A nanobody against an actinomycete phytanoyl-CoA dioxygenase

Target, phytanoyl-CoA dioxygenase from Actinomycetes: MTAAALARPVRAMLGRDVCVENSFLIIKWPGAEFVVPPHQDGIDDRIELDPARAVSCWVAISDADATSGCLEVVVGSHARYLPFEPESVAGQPGRGRGLTIAHEYVTRMVFDPVPLTAGQAVLFDVRLVHRSHSNTGPMPRIGLNIRYTTPDGFRRGTPTGRSGWMPLALP

Starting nanobody (VHH), 117 residues: EVQLVESGGGLVQPGRSLTLSCAASGFAVSDYSMGWYRQAPGKQRELVAAIYLEFIYYADSVKGRFTISRDNAKNSIYLQMNSLRPEDTALYYCAAQGQRPPPPKYWGQGTQVTVSS

Here is the predicted structure of the unmutated complex.
């Protein structure tokens, strides 16, 4: 799936002014502890996106299934943003900021896997709760994460692209 | 401060070889997922090869021609590029991915590889 192949469905959802707000590729290596906690893409400690003006996409660069740490979603969870808190994880290698949906909400959730084969993508509401487990399979799992917004899609904050990244208009 | 410095790019004829180097500072390459990406004019940046612990990944377009390696003592990674083709022409970037989401990502400034006769 290329950026060009996503332009048409994304424009149908958000109109012609849509931009790539952020994109990044994640590799989950076999046997590495790499858990993405439950979260919503449209909100964190820096930003809040208007869900009517934003959409998330996850592209399988490699096959992704339950064994390799595919996305897991809570069906019907896109109605509102939920409170989030710092992830409390002892012994985690490296430094980074982990945020998770507040524990009292997560305990009632049912997560369904969304397996994809290489080249497939899913588009979802930025309020959809999702996570992914570590890769316990034999092959690297590679996913491309993309957030799309219109220029007026921020309720709070500004585009989160770090140094040298700017919102990119779709071709 | 974290830095990644690529070197070894240049102009070469089709069928020839080239070795890219990436020297890292501010972290140990053995602790990170390290990779080579490339971006041709007018195209999206694509993952070419990556290495973490004993695991290696290659994009289908380079399998059998490119070899990624890591030297922990020199805190560096390399990309040996054999049987170069004009379609390998691109700006090549070294990148590091942390192992905790959202993972820190670090990029080099890139080194140009041009394959033409």
């Amino acid at each position: 799936m290329t950026a060009a192949a996503l332009a048409r469905p994304v424009r149908a959802m958000l109109g012609r002014d849509v931009c790539v707000e952020n994109s990044f590729l994640i590799i989950k290596w076999p046997g590495a502890e790499f858990v993405v906690p439950p979260h919503q893409d449209g909100i964190d400690d820096r930003i809040e996106l208007d869900p009517a003006r934003a959409v998330s996409c996850w592209v399988a660069i490699s096959d992704a299934d339950a064994t390799s740490g595919c996305l897991e979603v809570v069906v019907g969870s896109h109605a509102r943003y939920l409170p989030f808190e710092p992830e409390s994880v002892a012994g985690q290698p490296g430094r980074g900021r982990g945020l998770t949906i507040a524990h009292e909400y997560v305990t009632r959730m049912v997560f369904d896997p969304v397996p994809l084969t290489a080249g497939q993508a899913v588009l979802f509401d930025v309020r959809l709760v999702h996570r992914s487990h570590s890769n316990t399979g034999p092959m690297p799992r590679i996913g491309l994460n993309i957030r799309y917004t219109t220029p007026d899609g921020f309720r709070r904050g500004t585009p989160t692209g770090r140094s040298g990244w700017m919102p990119l208009a779709l071709p | 401060e974290v830095q990644l410095v690529e070197s070894g790019g240049g102009l070469v004829q089709p069928g020839r070889s080239l070795t890219l180097s990436c020297a890292a500072s501010g972290f140990a390459v053995s602790d990170y997922s390290m990779g080579w990406y490339r971006q041709a004019p007018g195209k999206q940046r694509e993952l070419v090869a990556a290495i973490y612990l004993e695991f290696i990944y290659y994009a289908d377009s380079v399998k059998g021609r490119f070899t990624i390696s890591r030297d922990n003592a020199k805190n560096s990674i390399y990309l040996q590029m054999n049987s170069l083709r004009p379609e390998d022409t691109a700006l090549y970037y070294c990148a590091a991915q942390g192992q905790r989401p959202p993972p820190p990502k670090y990029w080099g400034q890139g080194t140009q590889v041009t394959v033409s006769s």

The site centres on a target strand, L25 to K28, and the following loop, which carries W29, P30 and F34. Target W29 is surrounded by the binder's S33 from CDR1 and A50, Y52 and F55 from CDR2. Binder L47 lies against target L25 and I27, and binder Y57 against target I142. From CDR3, Q97 and K105 hydrogen-bond to the strand's backbone, while P103 rests on target F34.

Numbering is sequential along each chain and follows no antibody scheme. All structures and effects on binding are computed, and none has been tested experimentally.

As a variant of the starting sequence, Y52F with I56Y in CDR2 is predicted to be a far weaker binder. Originally Y52 lies against target W29, which I56 only grazes, and the variant has no reliable pose. The lost hydroxyl or the added bulk could be responsible, but the pair does not separate them.

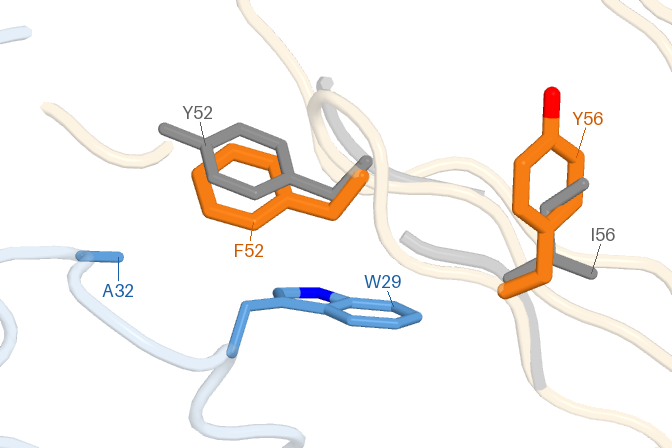
Y52F and I56Y overlaid on the earlier pose near target W29 and A32, with old side chains gray, new ones orange and target residues blue. Only one of the repeated predictions is pictured each time, with dashes for its possible hydrogen bonds; the text follows the consensus of the predictions, so the two can differ.

Swapped into the parent sequence, meaning the best design so far, S33Y in CDR1 severely impairs predicted binding. The serine both touches target W29 and hydrogen-bonds to it. With tyrosine no convincing complex forms, probably because the ring cannot fit where the small hydroxyl sits.

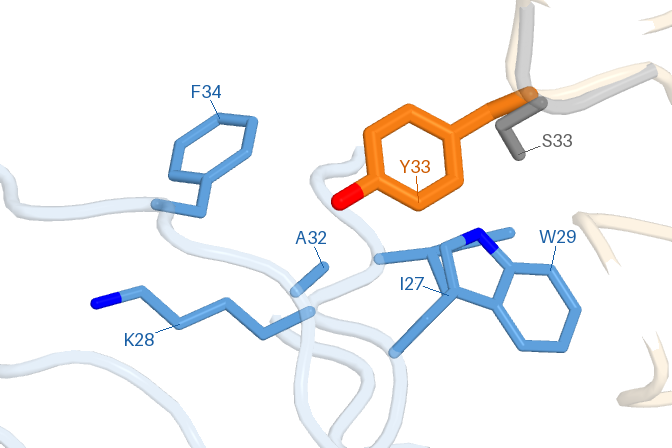
S33Y laid onto the earlier pose, with target I27, K28, W29, A32 and F34.

For the CDR3 variant R100Q, modelled binding is on par with that of the parent sequence. The arginine has no steady partner, whereas glutamine meets target R95 and hydrogen-bonds to the G96 backbone. The pose shifts, bringing binder Y52, Y57 and P102 against target A32, L25 and F24 respectively, but taking binder P103 off target F34. These changes apparently balance, and R100 stays.

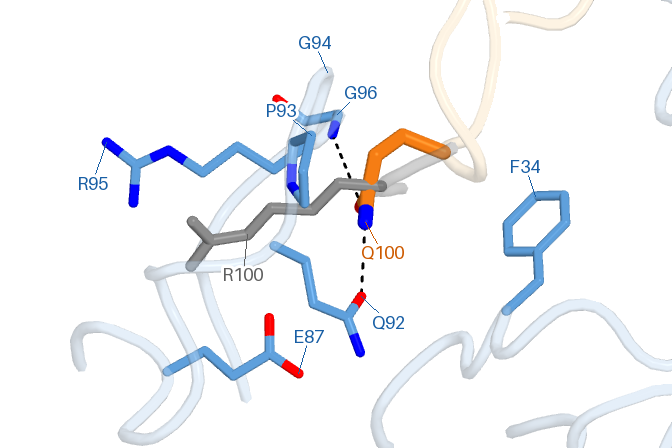
R100Q with target F34, E87 and the stretch from Q92 to G96.

The CDR2 replacement F55V is predicted to stabilize binding. Phenylalanine lies on target W29 and P30; valine keeps W29 and exchanges P30 for P140. A compact hydrophobic group seems to sit better between these rings. V55 enters the parent sequence.

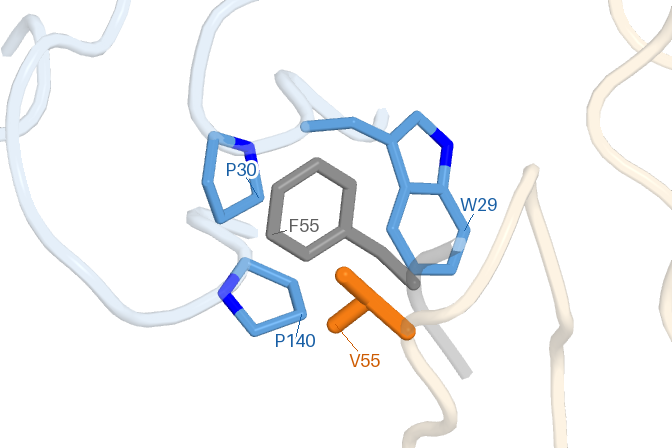
F55V beside target W29, P30 and P140.

For P101W in CDR3, the computed result is tighter binding. Proline contacts only target F34, while tryptophan also reaches V36, P37, H39 and G98. Nearby, binder Q99 now lies against target W29 and hydrogen-bonds to the backbone of I27 and W29. The broad indole probably buries more surface, and removing a proline may let the loop settle differently. W101 is carried forward.

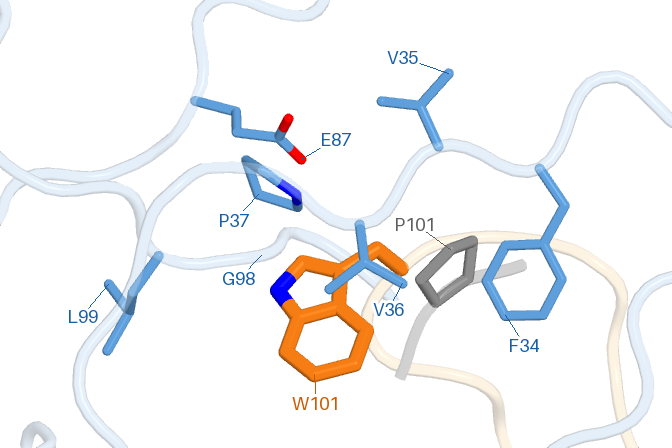
P101W with target F34, V36, P37, G98 and L99.

In terms of predicted binding, R100W with K105D in CDR3 is an improvement over the parent sequence. The old side chains only brush target F34 and F24, respectively. Now W100 lies against target R95, D105 forms a salt bridge with target R162, and binder Q97 gains a hydrogen bond to the target L25 backbone. An acid should suit a neighbouring arginine better than lysine does, though this variant cannot apportion the credit. Both replacements are kept.

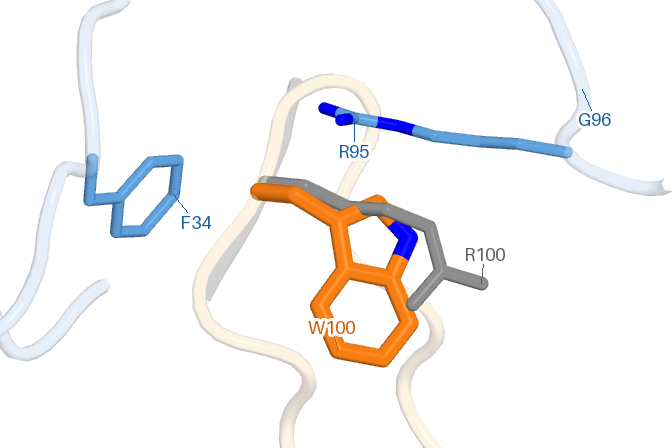
R100W near target F34, R95 and G96.

The variant combining I51F in CDR2 with G98Y in CDR3 is expected to bind far more weakly than this new parent sequence. Binder I51 and G98 make only glancing contact with target W29 and F34, respectively, and the variant cannot be placed reliably. Either ring might disturb the binder's own loops, particularly where glycine allows an unusual backbone shape.

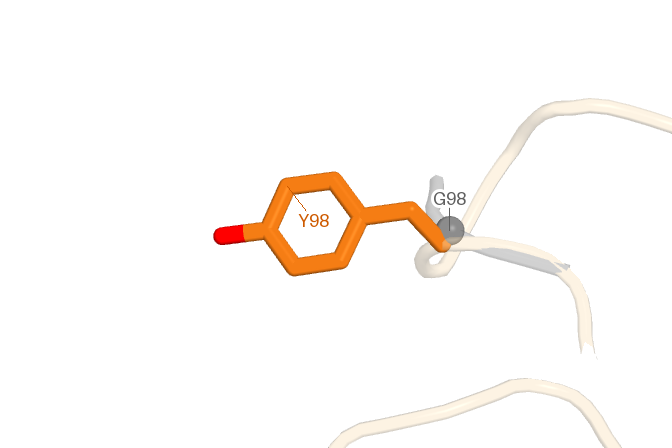
G98Y overlaid on the earlier pose, with no target residue close enough to draw.

Introduced together, Y52W and G98W greatly impair modelled binding. In the parent sequence Y52 rests on target W29 and A32, and binder G98 skims target F34; the variant has no dependable pose. A large ring at 98 is again a suspect, but so is the enlarged side chain at 52.

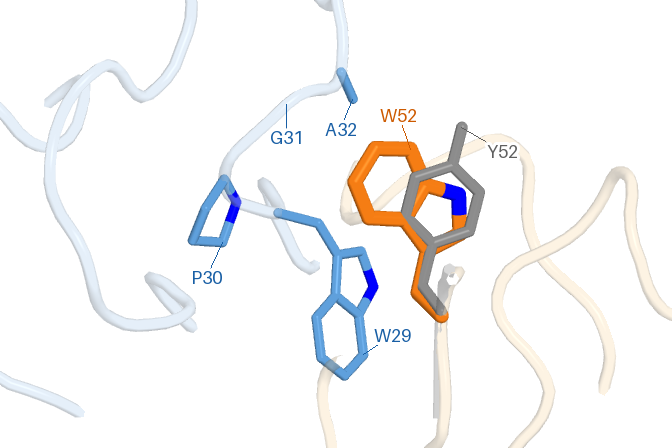
Y52W laid onto the earlier pose beside target W29, P30, G31 and A32.

With V55I, predicted binding is far weaker than that of the parent sequence. Valine contacts target W29 and P140, but isoleucine holds no steady contact. The binder shifts, and its framework Q44 loses a hydrogen bond to the target A3 backbone. Even one extra carbon appears too much here.

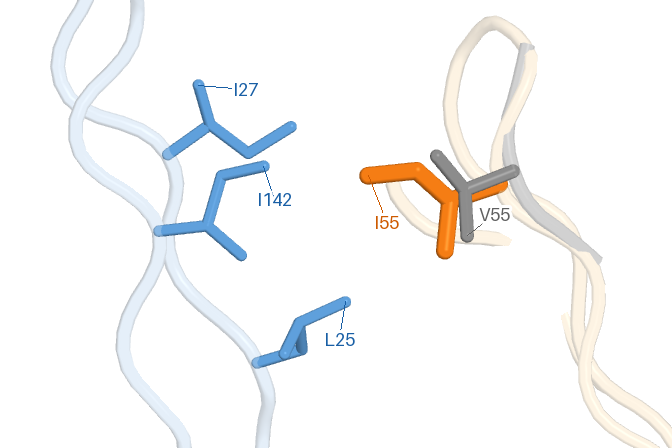
V55I with the old binder laid onto the new pose, near target L25, I27 and I142.

The CDR2 replacement A50F is predicted to be strongly destabilizing for binding. The alanine methyl sits directly against target W29, and phenylalanine leaves no credible pose. Its ring probably claims the space that W29 needs.

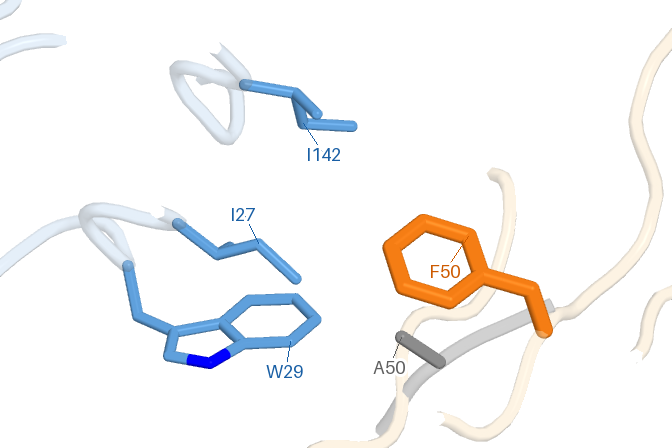
A50F with target I27, W29 and I142.

Computed binding for W100Q is essentially unaltered. Tryptophan lies on target R95, whereas glutamine only brushes F34, Q92 and R95. That packing therefore seems dispensable, which points indirectly to D105 as the source of the earlier joint gain. The parent sequence keeps W100.

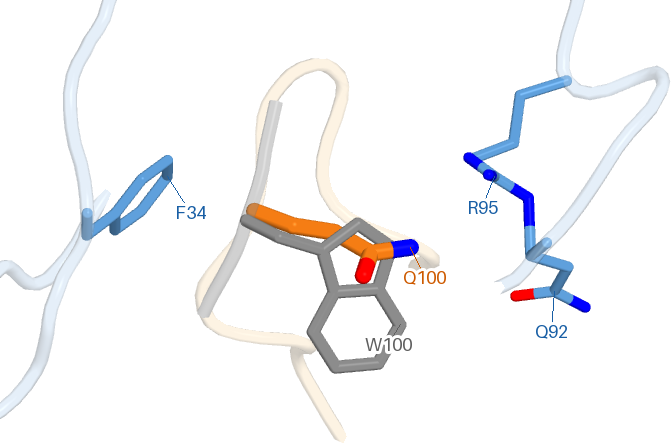
W100Q beside target F34, Q92 and R95.

For predicted binding, I51V is neither a gain nor a loss. Both side chains make only marginal contact with target W29, so trimming this CDR2 residue changes little at the interface. I51 stays.

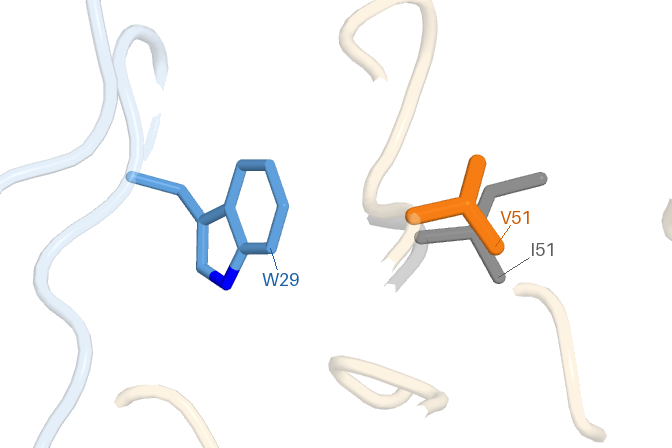
I51V near target W29.

As a variant of the parent sequence, L53I in CDR2 is a far weaker binder in the prediction. Leucine only grazes target P30 and G31, and isoleucine has no steady partner. The pose moves, separating binder L47 from target I142 and binder V55 from target P140. The light contacts at 53 do not explain so large a loss; branching next to the backbone may reshape the loop.

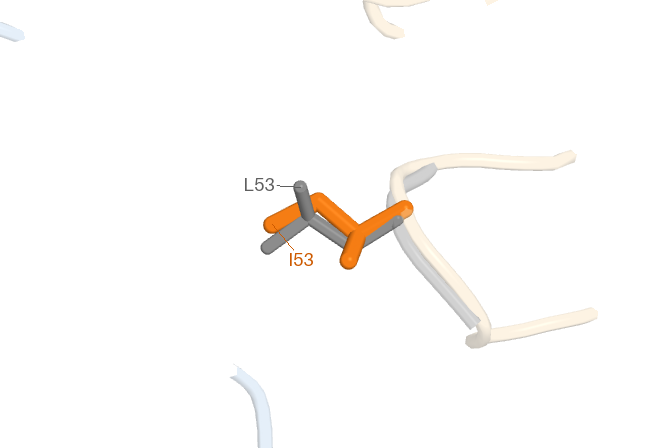
L53I with the old binder laid onto the new pose and no target residue close enough to draw.

Swapping V55F and W101P back into the parent sequence sharply impairs predicted binding. V55 contacts target W29 and P140, while W101 now covers target V36, P37 and G98 and hydrogen-bonds to the L99 backbone. Without them no reliable pose emerges, despite W100 and D105. This agrees with their separate earlier gains, although it does not show which reversal costs more.

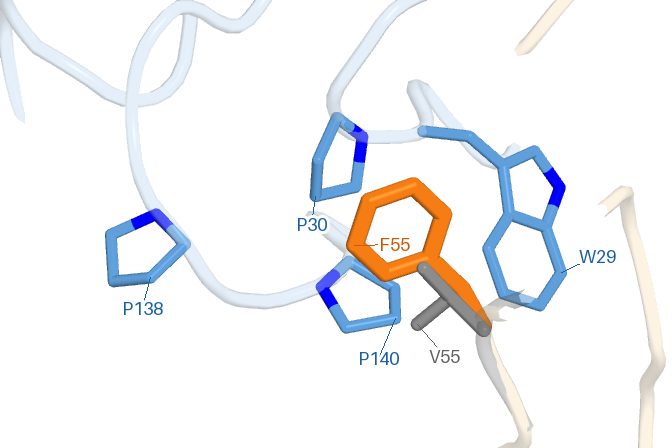
V55F overlaid on the earlier pose, with target W29, P30, P138 and P140.

For the V55L variant, modelled binding is much weaker than that of the parent sequence. Leucine keeps target W29 but loses P140, and the shifted pose pulls binder Y52 and Q99 off target A32. Since phenylalanine, isoleucine and leucine all fare worse than valine, size is the likely constraint.

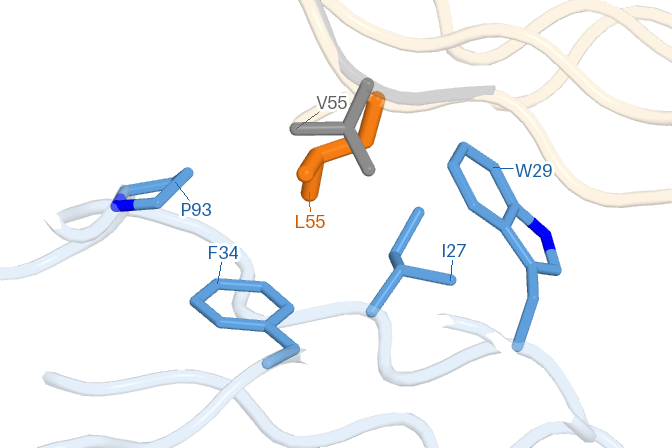
V55L with the old binder laid onto the new pose, near target I27, W29, F34 and P93.

The replacement Y52L is computed to destabilize binding severely. Tyrosine lies against target W29 and A32, and with leucine the complex has no trustworthy pose. A branched aliphatic group presumably cannot stand in for the flat ring and its hydroxyl.

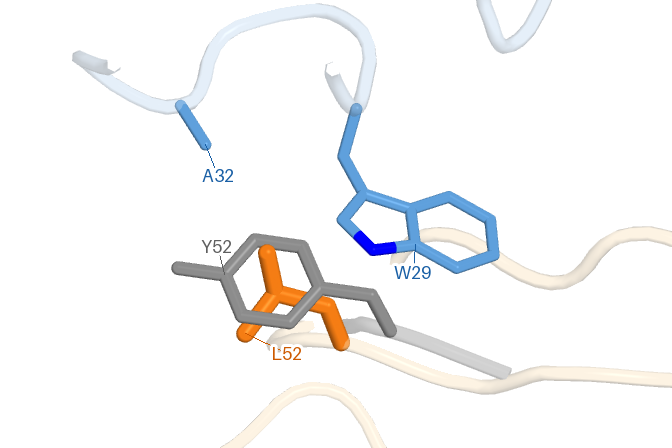
Y52L beside target W29 and A32.

The best design overall carries F55V, R100W, P101W and K105D. It has a confidently modelled interface and is predicted to bind far better than the start.

Final nanobody: EVQLVESGGGLVQPGRSLTLSCAASGFAVSDYSMGWYRQAPGKQRELVAAIYLEVIYYADSVKGRFTISRDNAKNSIYLQMNSLRPEDTALYYCAAQGQWWPPPDYWGQGTQVTVSS

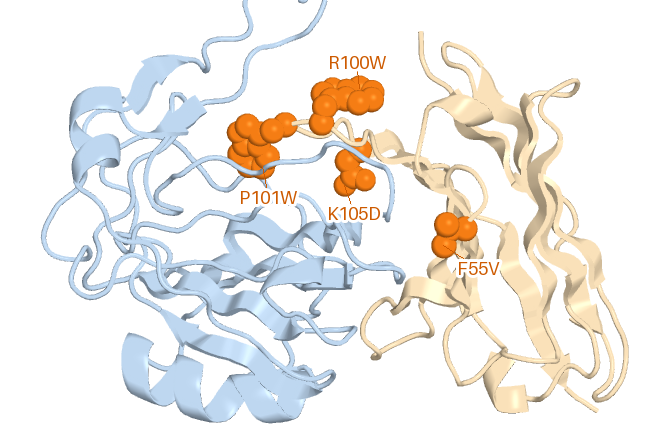
The final complex, with the target pale blue, the binder pale orange and the side chains that differ from the start as orange spheres.

The predictions favor a close fit around target W29, made from a small hydrogen-bonding serine at binder position 33, alanine at 50, tyrosine at 52 and a compact valine at 55. In CDR3 they favor tryptophan at 101, spread over target V36, P37 and G98, and probably an acid at 105 facing target R162. Binder Q97 and Q99 hydrogen-bond to the target backbone, L47 and Y57 cover target I142, and framework Y37, R45 and W107 meet target W165, though none of these is varied here.

Binder position 100 tolerates glutamine, and 51 tolerates valine. The predictions disfavor large rings at 33 and 50, side chains larger than valine at 55, leucine at 52 and isoleucine at 53. Other aromatics at 52 and large rings at 51, 56 or 98 also look risky, although that evidence comes only from paired replacements.